The target is a SnoaL-like domain-containing protein from Actinomycetes: MNTPADPSELERVWELHTSSEFATLDVDTTMATMTDSPVVLHVPTAMGARGRTAVRDFYRRWFVGRNPQDFTITPLTRTMGHDRIVDEMLVSFTHDIHVPWILPSVAPTGRPVRIAVIAIVSFDGALISSEHIYWDQASVLAQTGLLEPEARRRLPVVTDQRATLTDGPLNHLTDKGN

The starting design is a 65-residue minibinder: SLHIKMVQQGFELLRETEGLSAEEQREEYKKFIKEFRKELGDSPKSRRVIKYMDNWFDYALRQKQ

The two are predicted to dock like this:
């Protein structure tokens, strides 16, 4: 067990990790921030890997440099724990290429997607031991037109999550036709 | 790589300027980005890295309002 890192070091490691995933597109640097036995889980789709070799293969094959050109992360809040960070963010993109970690086996729909995402990242010392990534998959399916129109009308699914997080309407899905 | 170093320096700048007013922090960021562009030139990678850092500085500035 490694000595716990101070909070600033955890933030620097996470910043290097995420910027190498989405900005510099550098799998080697992404992996350098991780332990010998990391776990990366995209919980809604079960896309990810366990173990260093499998995690590297996941990043290379399906993640790093494999997102739409307009893929954007907008940070919202960050919570610092003793050995973890919780990031809340808005993720937006146009589904104009295959995005397997969000929509595995789904051909590009051409539709815009904007979702709230939570990343829970855990550390062993100064290195990332796990990432658990959560979002509302029902909202993704509604936004991309993969829910049939009648199902979408019937199901309590919000597609404008930015509005919900700011000053949009609340409790409106409980009023069928009100 | 030089892009990685610049991103790391960008986050350090964000921390170093946290105590400044929004206007002062914005001016420091403009200086930093100007130097970044000069060192790296214009490329798809440089533009992506700058956009990434812009989003983080926009977030930091919103926290001051």
């Amino acid at each position: 067990m490694n000595t716990p890192a101070d909070p600033s070091e955890l933030e620097r490691v996470w910043e290097l990790h995420t910027s190498s995933e989405f900005a510099t597109l550098d799998v080697d640097t992404t992996m350098a921030t991780m332990t010998d036995s990391p776990v990366v889980l995209h919980v809604p789709t079960a896309m990810g890997a366990r173990g260093r070799t499998a995690v590297r293969d996941f990043y290379r094959r399906w993640f790093v440099g494999r997102n739409p050109q307009d893929f954007t992360i907008t940070p919202l809040t960050r919570t610092m724990g003793h050995d973890r960070i919780v990031d809340e963010m808005l993720v937006s993109f146009t589904h104009d290429i295959h995005v397997p970690w969000i929509l595995p086996s789904v051909a590009p729909t051409g539709r815009p997607v904007r979702i709230a995402v939570i990343a829970i990242v855990s550390f062993d010392g100064a290195l990332i031991s796990s990432e658990h990534i959560y979002w509302d998959q029902a909202s993704v399916l509604a936004q991309t037109g993969l829910l049939e129109p009648e199902a979408r009308r019937r199901l309590p699914v919000v597609t404008d999550q930015r509005a919900t997080l700011t000053d949009g309407p609340l409790n409106h899905l409980t009023d069928k036709g009100n | 790589s030089l892009h990685i170093k610049m991103v790391q320096q960008g986050f350090e700048l964000l921390r170093e300027t946290e105590g400044l007013s929004a206007e002062e922090q914005r001016e420091e960021y403009k200086k930093f980005i100007k130097e970044f562009r000069k060192e790296l030139g214009d490329s798809p990678k440089s533009r992506r890295v700058i956009k990434y850092m812009d989003n983080w500085f926009d977030y930091a500035l919103r926290q001051k309002q």

The site spans a helical stretch of the target from Glu11 to Thr24, the residues just beyond it, and a strand from Thr72 to Arg78. The binder's first helix meets the helical stretch, while its third helix reaches both that stretch and the strand. All structures and outcomes here are computed predictions, not measurements. Each round alters the working design, the best so far.

The binder's Glu12, in its first helix, forms a salt bridge with target Arg12. Is a variant with proline in place of Glu12 predicted to be the better binder? No, it is predicted to be far worse, with no reliable bound arrangement. Proline removes the charge and probably distorts the helix.

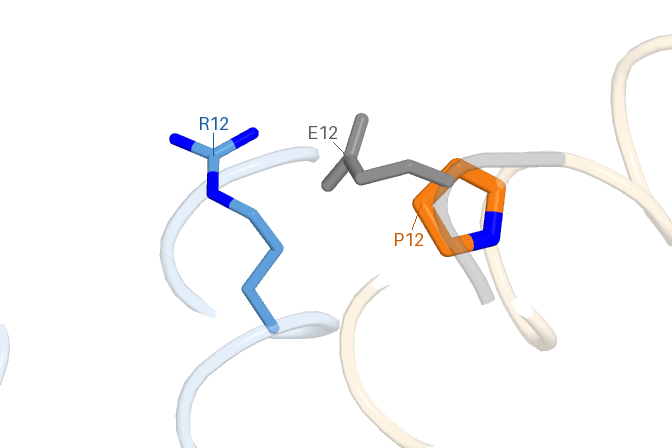
Proline in place of Glu12 near target Arg12, with the old side chain gray, the new one orange and the target blue. In every panel, a dashed line is a polar contact in that particular model; the description keeps to bonds found in a majority of the models.

In the same helix, Gln8 lies against target Leu16 and Phe11 against target Glu15. Is predicted binding improved by histidine in place of Gln8 and valine in place of Phe11? It appears not; it worsens greatly. His8 still meets Leu16, and Val11 touches target Arg12 and Glu15. Losing the broad ring may matter, but either mutation could be responsible.

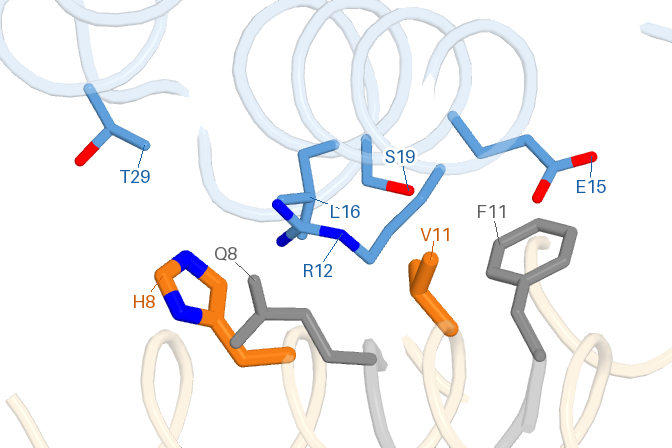
Histidine at 8 and valine at 11, with target Arg12, Glu15 and Leu16.

Asn55, in the third helix, hydrogen-bonds to the backbone of target Ile73. True or false: glutamine in place of Asn55 would outperform the working design. True, it is predicted to bind better, and it becomes the working design. Gln55 rests against target Thr72 and hydrogen-bonds to Thr74, while binder Trp56 gains contact with target Arg78. The longer amide seems to suit the strand's threonines.

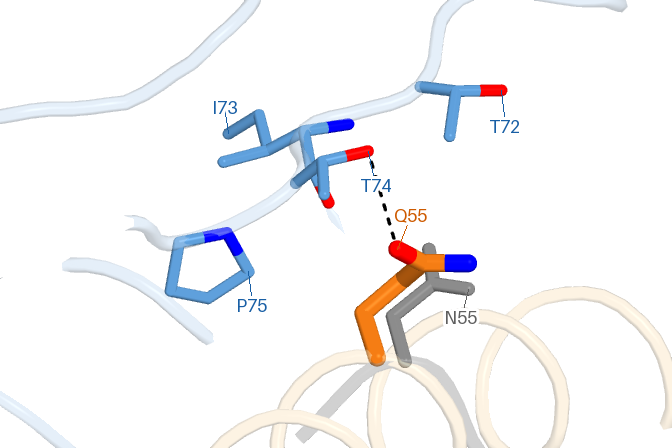
Glutamine in place of Asn55, with target Thr72 to Pro75.

The binder's Val49 nestles against target Ala23 and Thr24. With arginine in place of Val49, is the design expected to keep, gain or lose binding? It is likely to lose a great deal, and no dependable complex emerges. A long, charged side chain probably cannot fit this close contact.

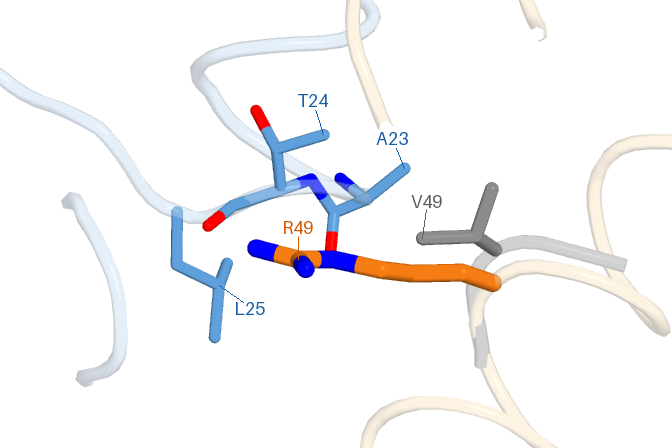
Arginine in place of Val49, overlaid on the earlier pose, with target Ala23 to Leu25.

Binder Tyr52 hydrogen-bonds to target Thr18 and covers Ser19, Phe22 and Ala23, while binder Asp54 has no lasting contact. Would phenylalanine in place of Tyr52 and glutamate in place of Asp54 be preferred? No, the working design is predicted to bind better. Phe52 touches the same patch without the hydrogen bond, Glu54 stays off the target, and the binder's Ile4 and Gln8 lose contacts. Neither mutation can be blamed separately.

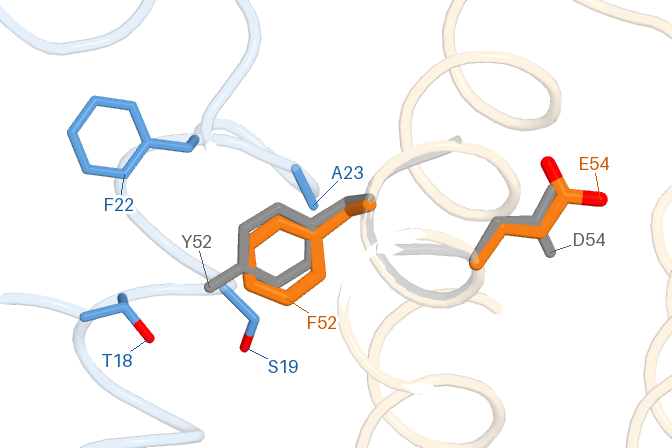
Phenylalanine at 52 and glutamate at 54, with target Thr18, Ser19, Phe22 and Ala23.

Binder Gln8 leans on target Leu16. Does glutamate in place of Gln8 do anything to predicted binding? Yes, it weakens it. Glu8 only grazes the leucine, and binder Gln55 loses its hydrogen bond. A charge is plausibly a poorer neighbor for leucine than a neutral amide.

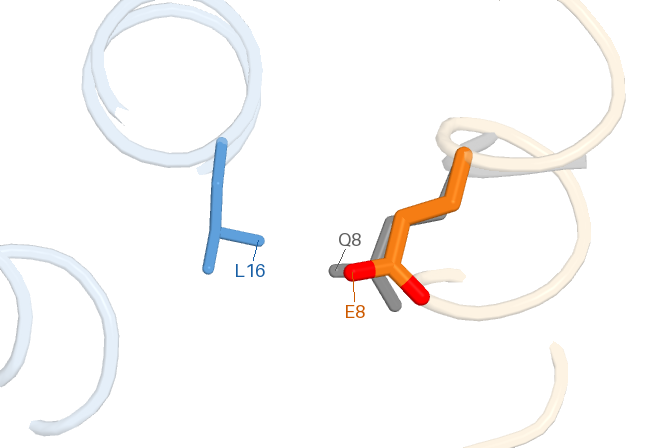
Glutamate in place of Gln8, with target Leu16.

Binder Phe11 lies along target Glu15. Is arginine in place of Phe11 predicted to make the better binder? No, a far worse one. Arg11 forms salt bridges with target Glu11 and Glu15, but the binder's Glu12 and Arg15 lose theirs. The new pairings apparently cannot replace the ring and the existing charge network.

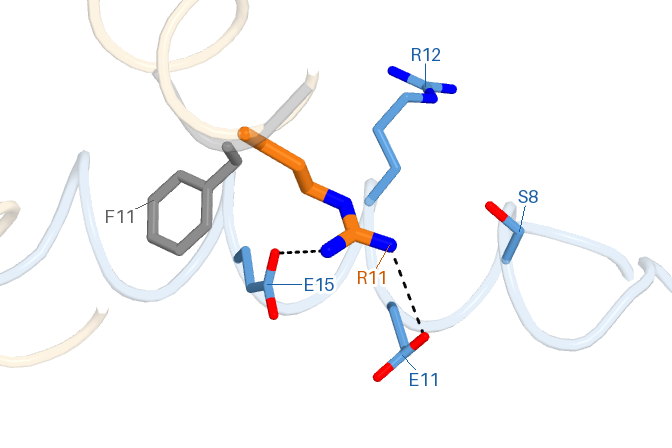
Arginine in place of Phe11, with target Glu11, Arg12 and Glu15.

Binder Val49 sits against target Ala23 and Thr24. Is the design improved by lysine in place of Val49? It appears not; predicted binding worsens sharply, and the binder finds no convincing placement. As with arginine, length and charge seem unwelcome here.

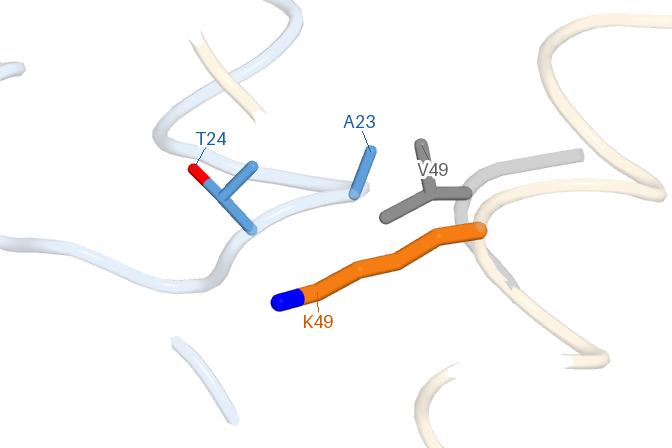
Lysine in place of Val49, overlaid on the earlier pose, with target Ala23 and Thr24.

Binder Arg48 hydrogen-bonds to the backbone of target Ala23 and lies against Leu25. True or false: asparagine in place of Arg48 would outperform the working design. False, it is predicted to fall far short. Asn48 bonds to the backbone of Phe22 and Ala23 but leaves Leu25, and the binder's hydrogen bonds along the strand rearrange. Arginine's reach may help hold the third helix in position.

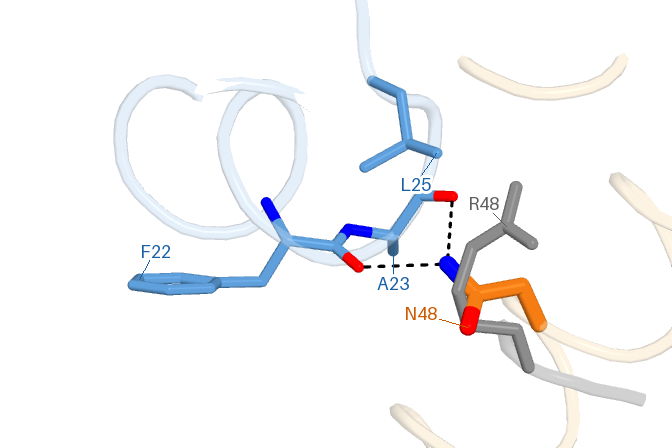
Asparagine in place of Arg48, with target Phe22, Ala23 and Leu25.

Ser43, in a binder loop, has no regular target contact, while Tyr52 bonds to target Thr18. With aspartate in place of Ser43 and phenylalanine in place of Tyr52, is binding expected to hold, rise or fall? It is likely to fall steeply. Asp43 stays clear of the target, Phe52 lacks the Thr18 bond and the Phe22 contact, and binder Gln55 loses its bond to Thr74. These changes do not reveal which mutation matters more.

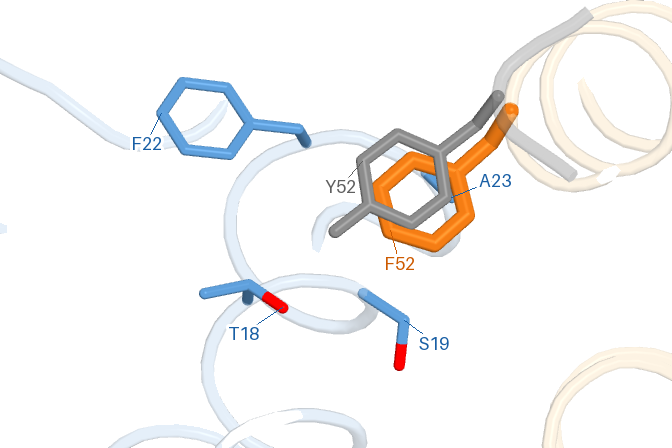
Phenylalanine in place of Tyr52, with target Thr18, Ser19, Phe22 and Ala23.

Binder Tyr52 covers the target patch around Phe22, and Gln55 engages target Thr72 and Thr74. Would methionine in place of Tyr52 and asparagine in place of Gln55 be preferred? No, the working design is predicted to bind better. Met52 reaches only Ser19 and Ala23, and Asn55 returns to the Ile73 backbone. Undoing the earlier gain at 55 could explain the loss, so methionine's share is unclear.

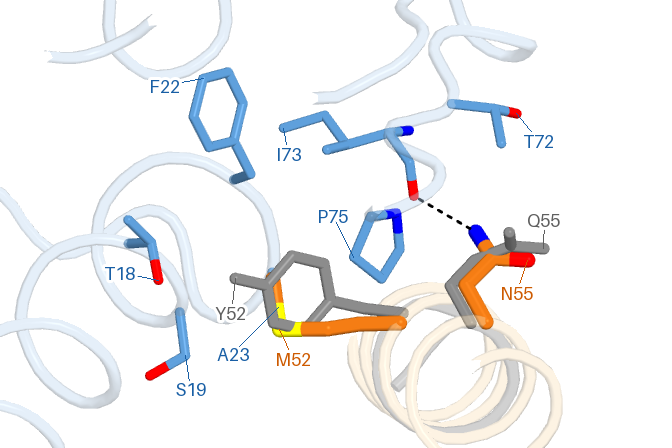
Methionine at 52 and asparagine at 55, with target residues including Phe22, Thr72 and Ile73.

In the first helix, His3 only brushes target Thr24, and Gln9 has no consistent partner. Do tyrosine in place of His3 and leucine in place of Gln9 do anything to predicted binding? Not really, so the working design stays. Tyr3 also just brushes Thr24 and Leu9 remains uninvolved, as fits peripheral positions.

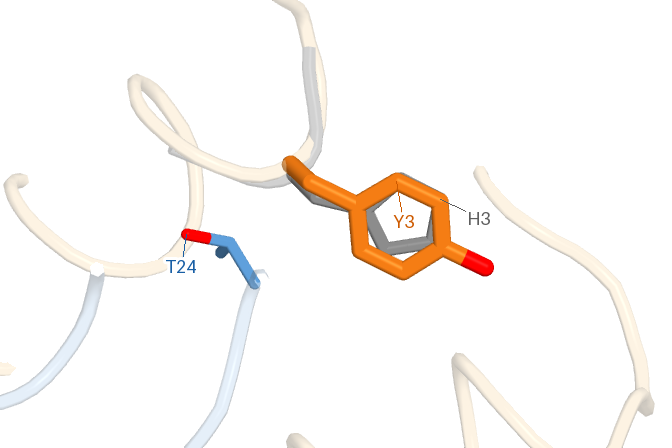
Tyrosine in place of His3, with target Thr24.

Binder Phe11 meets target Glu15, and binder Glu12 pairs with target Arg12. Is a variant with leucine in place of Phe11 and alanine in place of Glu12 predicted to be better? No, far worse. Leu11 still touches Glu15, but Ala12 loses the arginine. Both the missing ring and the missing salt bridge may contribute.

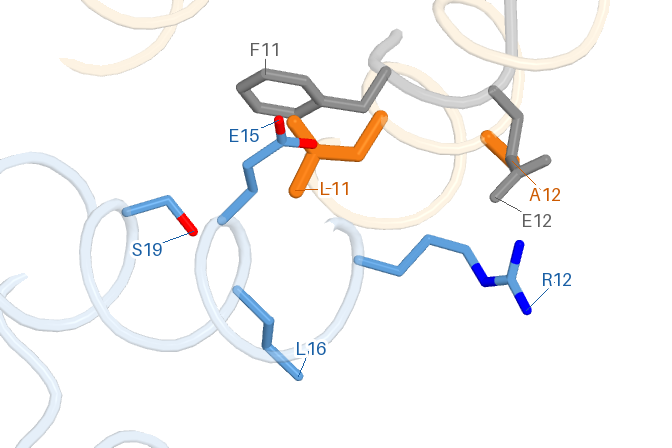
Leucine at 11 and alanine at 12, with target Arg12, Glu15 and Leu16.

Binder Tyr52 spans the target patch from Thr18 to Ala23, and Trp56 lies against target Pro75 and Arg78. Is the binder improved by alanine in place of Tyr52 and histidine in place of Trp56? It appears not; predicted binding is much worse, with no trustworthy pose. Shrinking both aromatics presumably removes too much buried surface.

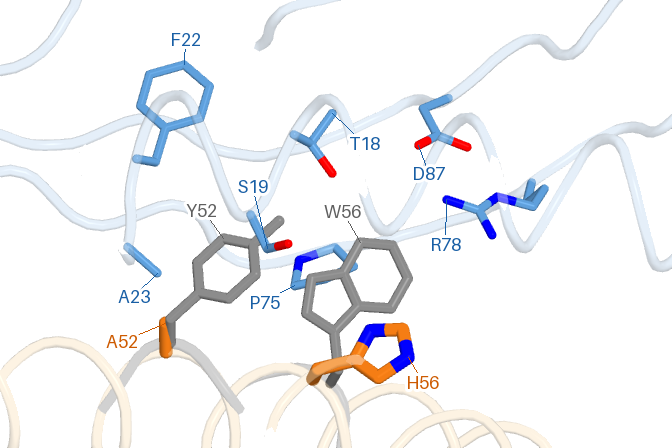
Alanine at 52 and histidine at 56, overlaid on the earlier pose, with target Phe22, Pro75 and Arg78.

Binder Phe11 rests on target Glu15. True or false: tyrosine in place of Phe11 would outperform the working design. False, it is predicted to do far worse. Tyr11 hydrogen-bonds to the backbone of target Glu11 and touches Arg12 and Glu15, while the binder's Ile4 and Gln8 lose contacts. The added hydroxyl seems to shift the first helix, so a ring alone is not enough.

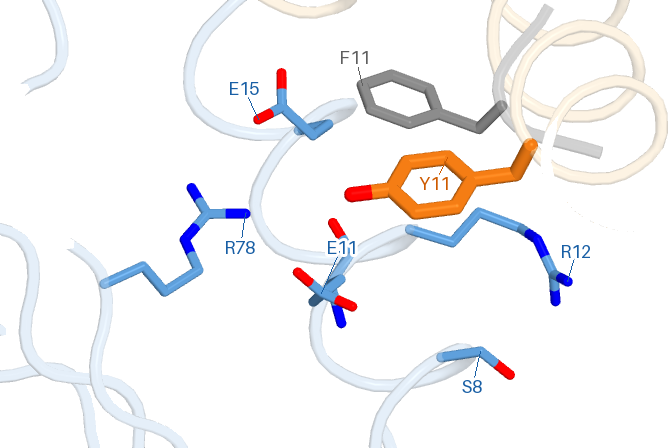
Tyrosine in place of Phe11, the old binder overlaid on the new pose, with target Glu11, Arg12 and Glu15.

Binder Ile4 touches target Thr24, Asp26 and Thr29. With threonine in place of Ile4, is the design expected to keep, gain or lose binding? It is likely to keep it, and the working design is unchanged. Thr4 only skims target Leu16 and Thr24, suggesting that the isoleucine's contacts add little.

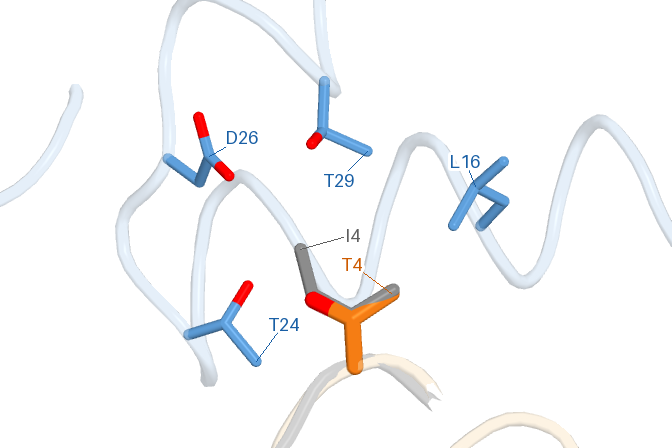
Threonine in place of Ile4, with target Leu16, Thr24, Asp26 and Thr29.

Binder His3 grazes target Thr24, and Tyr52 bonds to target Thr18. Would tyrosine in place of His3 and phenylalanine in place of Tyr52 be preferred? Yes, this variant is predicted to bind better, and both mutations are kept. Tyr3 remains marginal, while Phe52 lies against Thr18, Ser19, Phe22 and Ala23. The hydroxyl at 52 thus seems dispensable, but the contacts do not explain the gain. Phe52 fared worse with other partners and Tyr3 was in a neutral pair, so neither earns the credit alone.

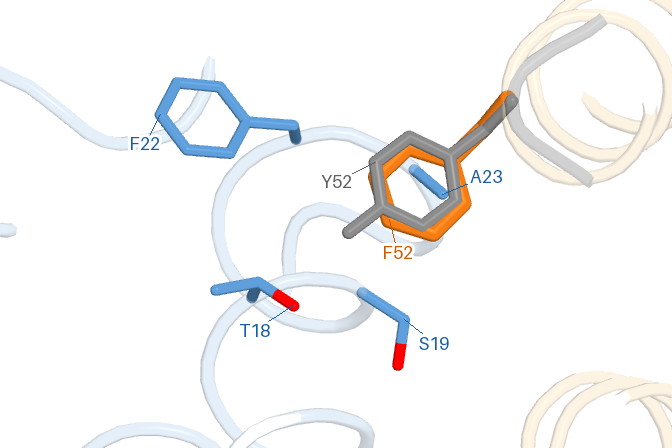
Phenylalanine in place of Tyr52, with target Thr18, Ser19, Phe22 and Ala23.

The best design carries Tyr3, Phe52 and Gln55, and is predicted to bind far better than the start: SLYIKMVQQGFELLRETEGLSAEEQREEYKKFIKEFRKELGDSPKSRRVIKFMDQWFDYALRQKQ

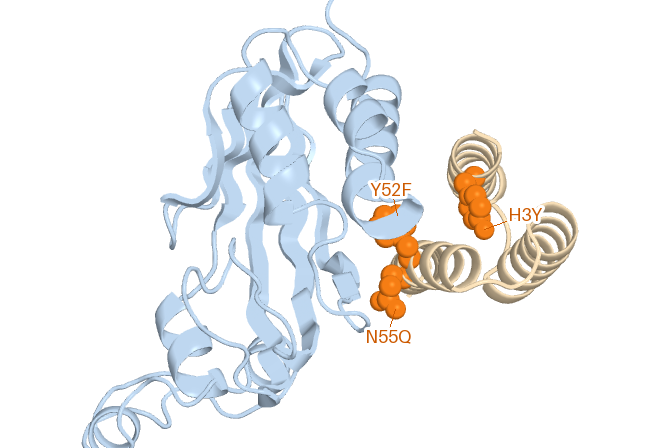
The final complex, with the target pale blue, the binder pale orange and side chains changed from the start as orange spheres.

On the binder's third helix, the predictions favor a long Arg48 reaching target Ala23 and Leu25, a compact, uncharged Val49 against Ala23 and Thr24, and glutamine at 55 for Thr72 and Thr74. They also appear to favor large aromatics at 52, over the Phe22 patch, and at 56, against Pro75 and Arg78, though these were only changed alongside other residues.

On the first helix, they favor neutral Gln8 beside target Leu16, phenylalanine at 11 against Glu15, and Glu12 paired with Arg12. Binder positions 3, 4 and 9 look more forgiving. They disfavor proline at 12, a negative charge at 8, long cations at 49, and trading Phe11 or Arg48 for extra polar contacts.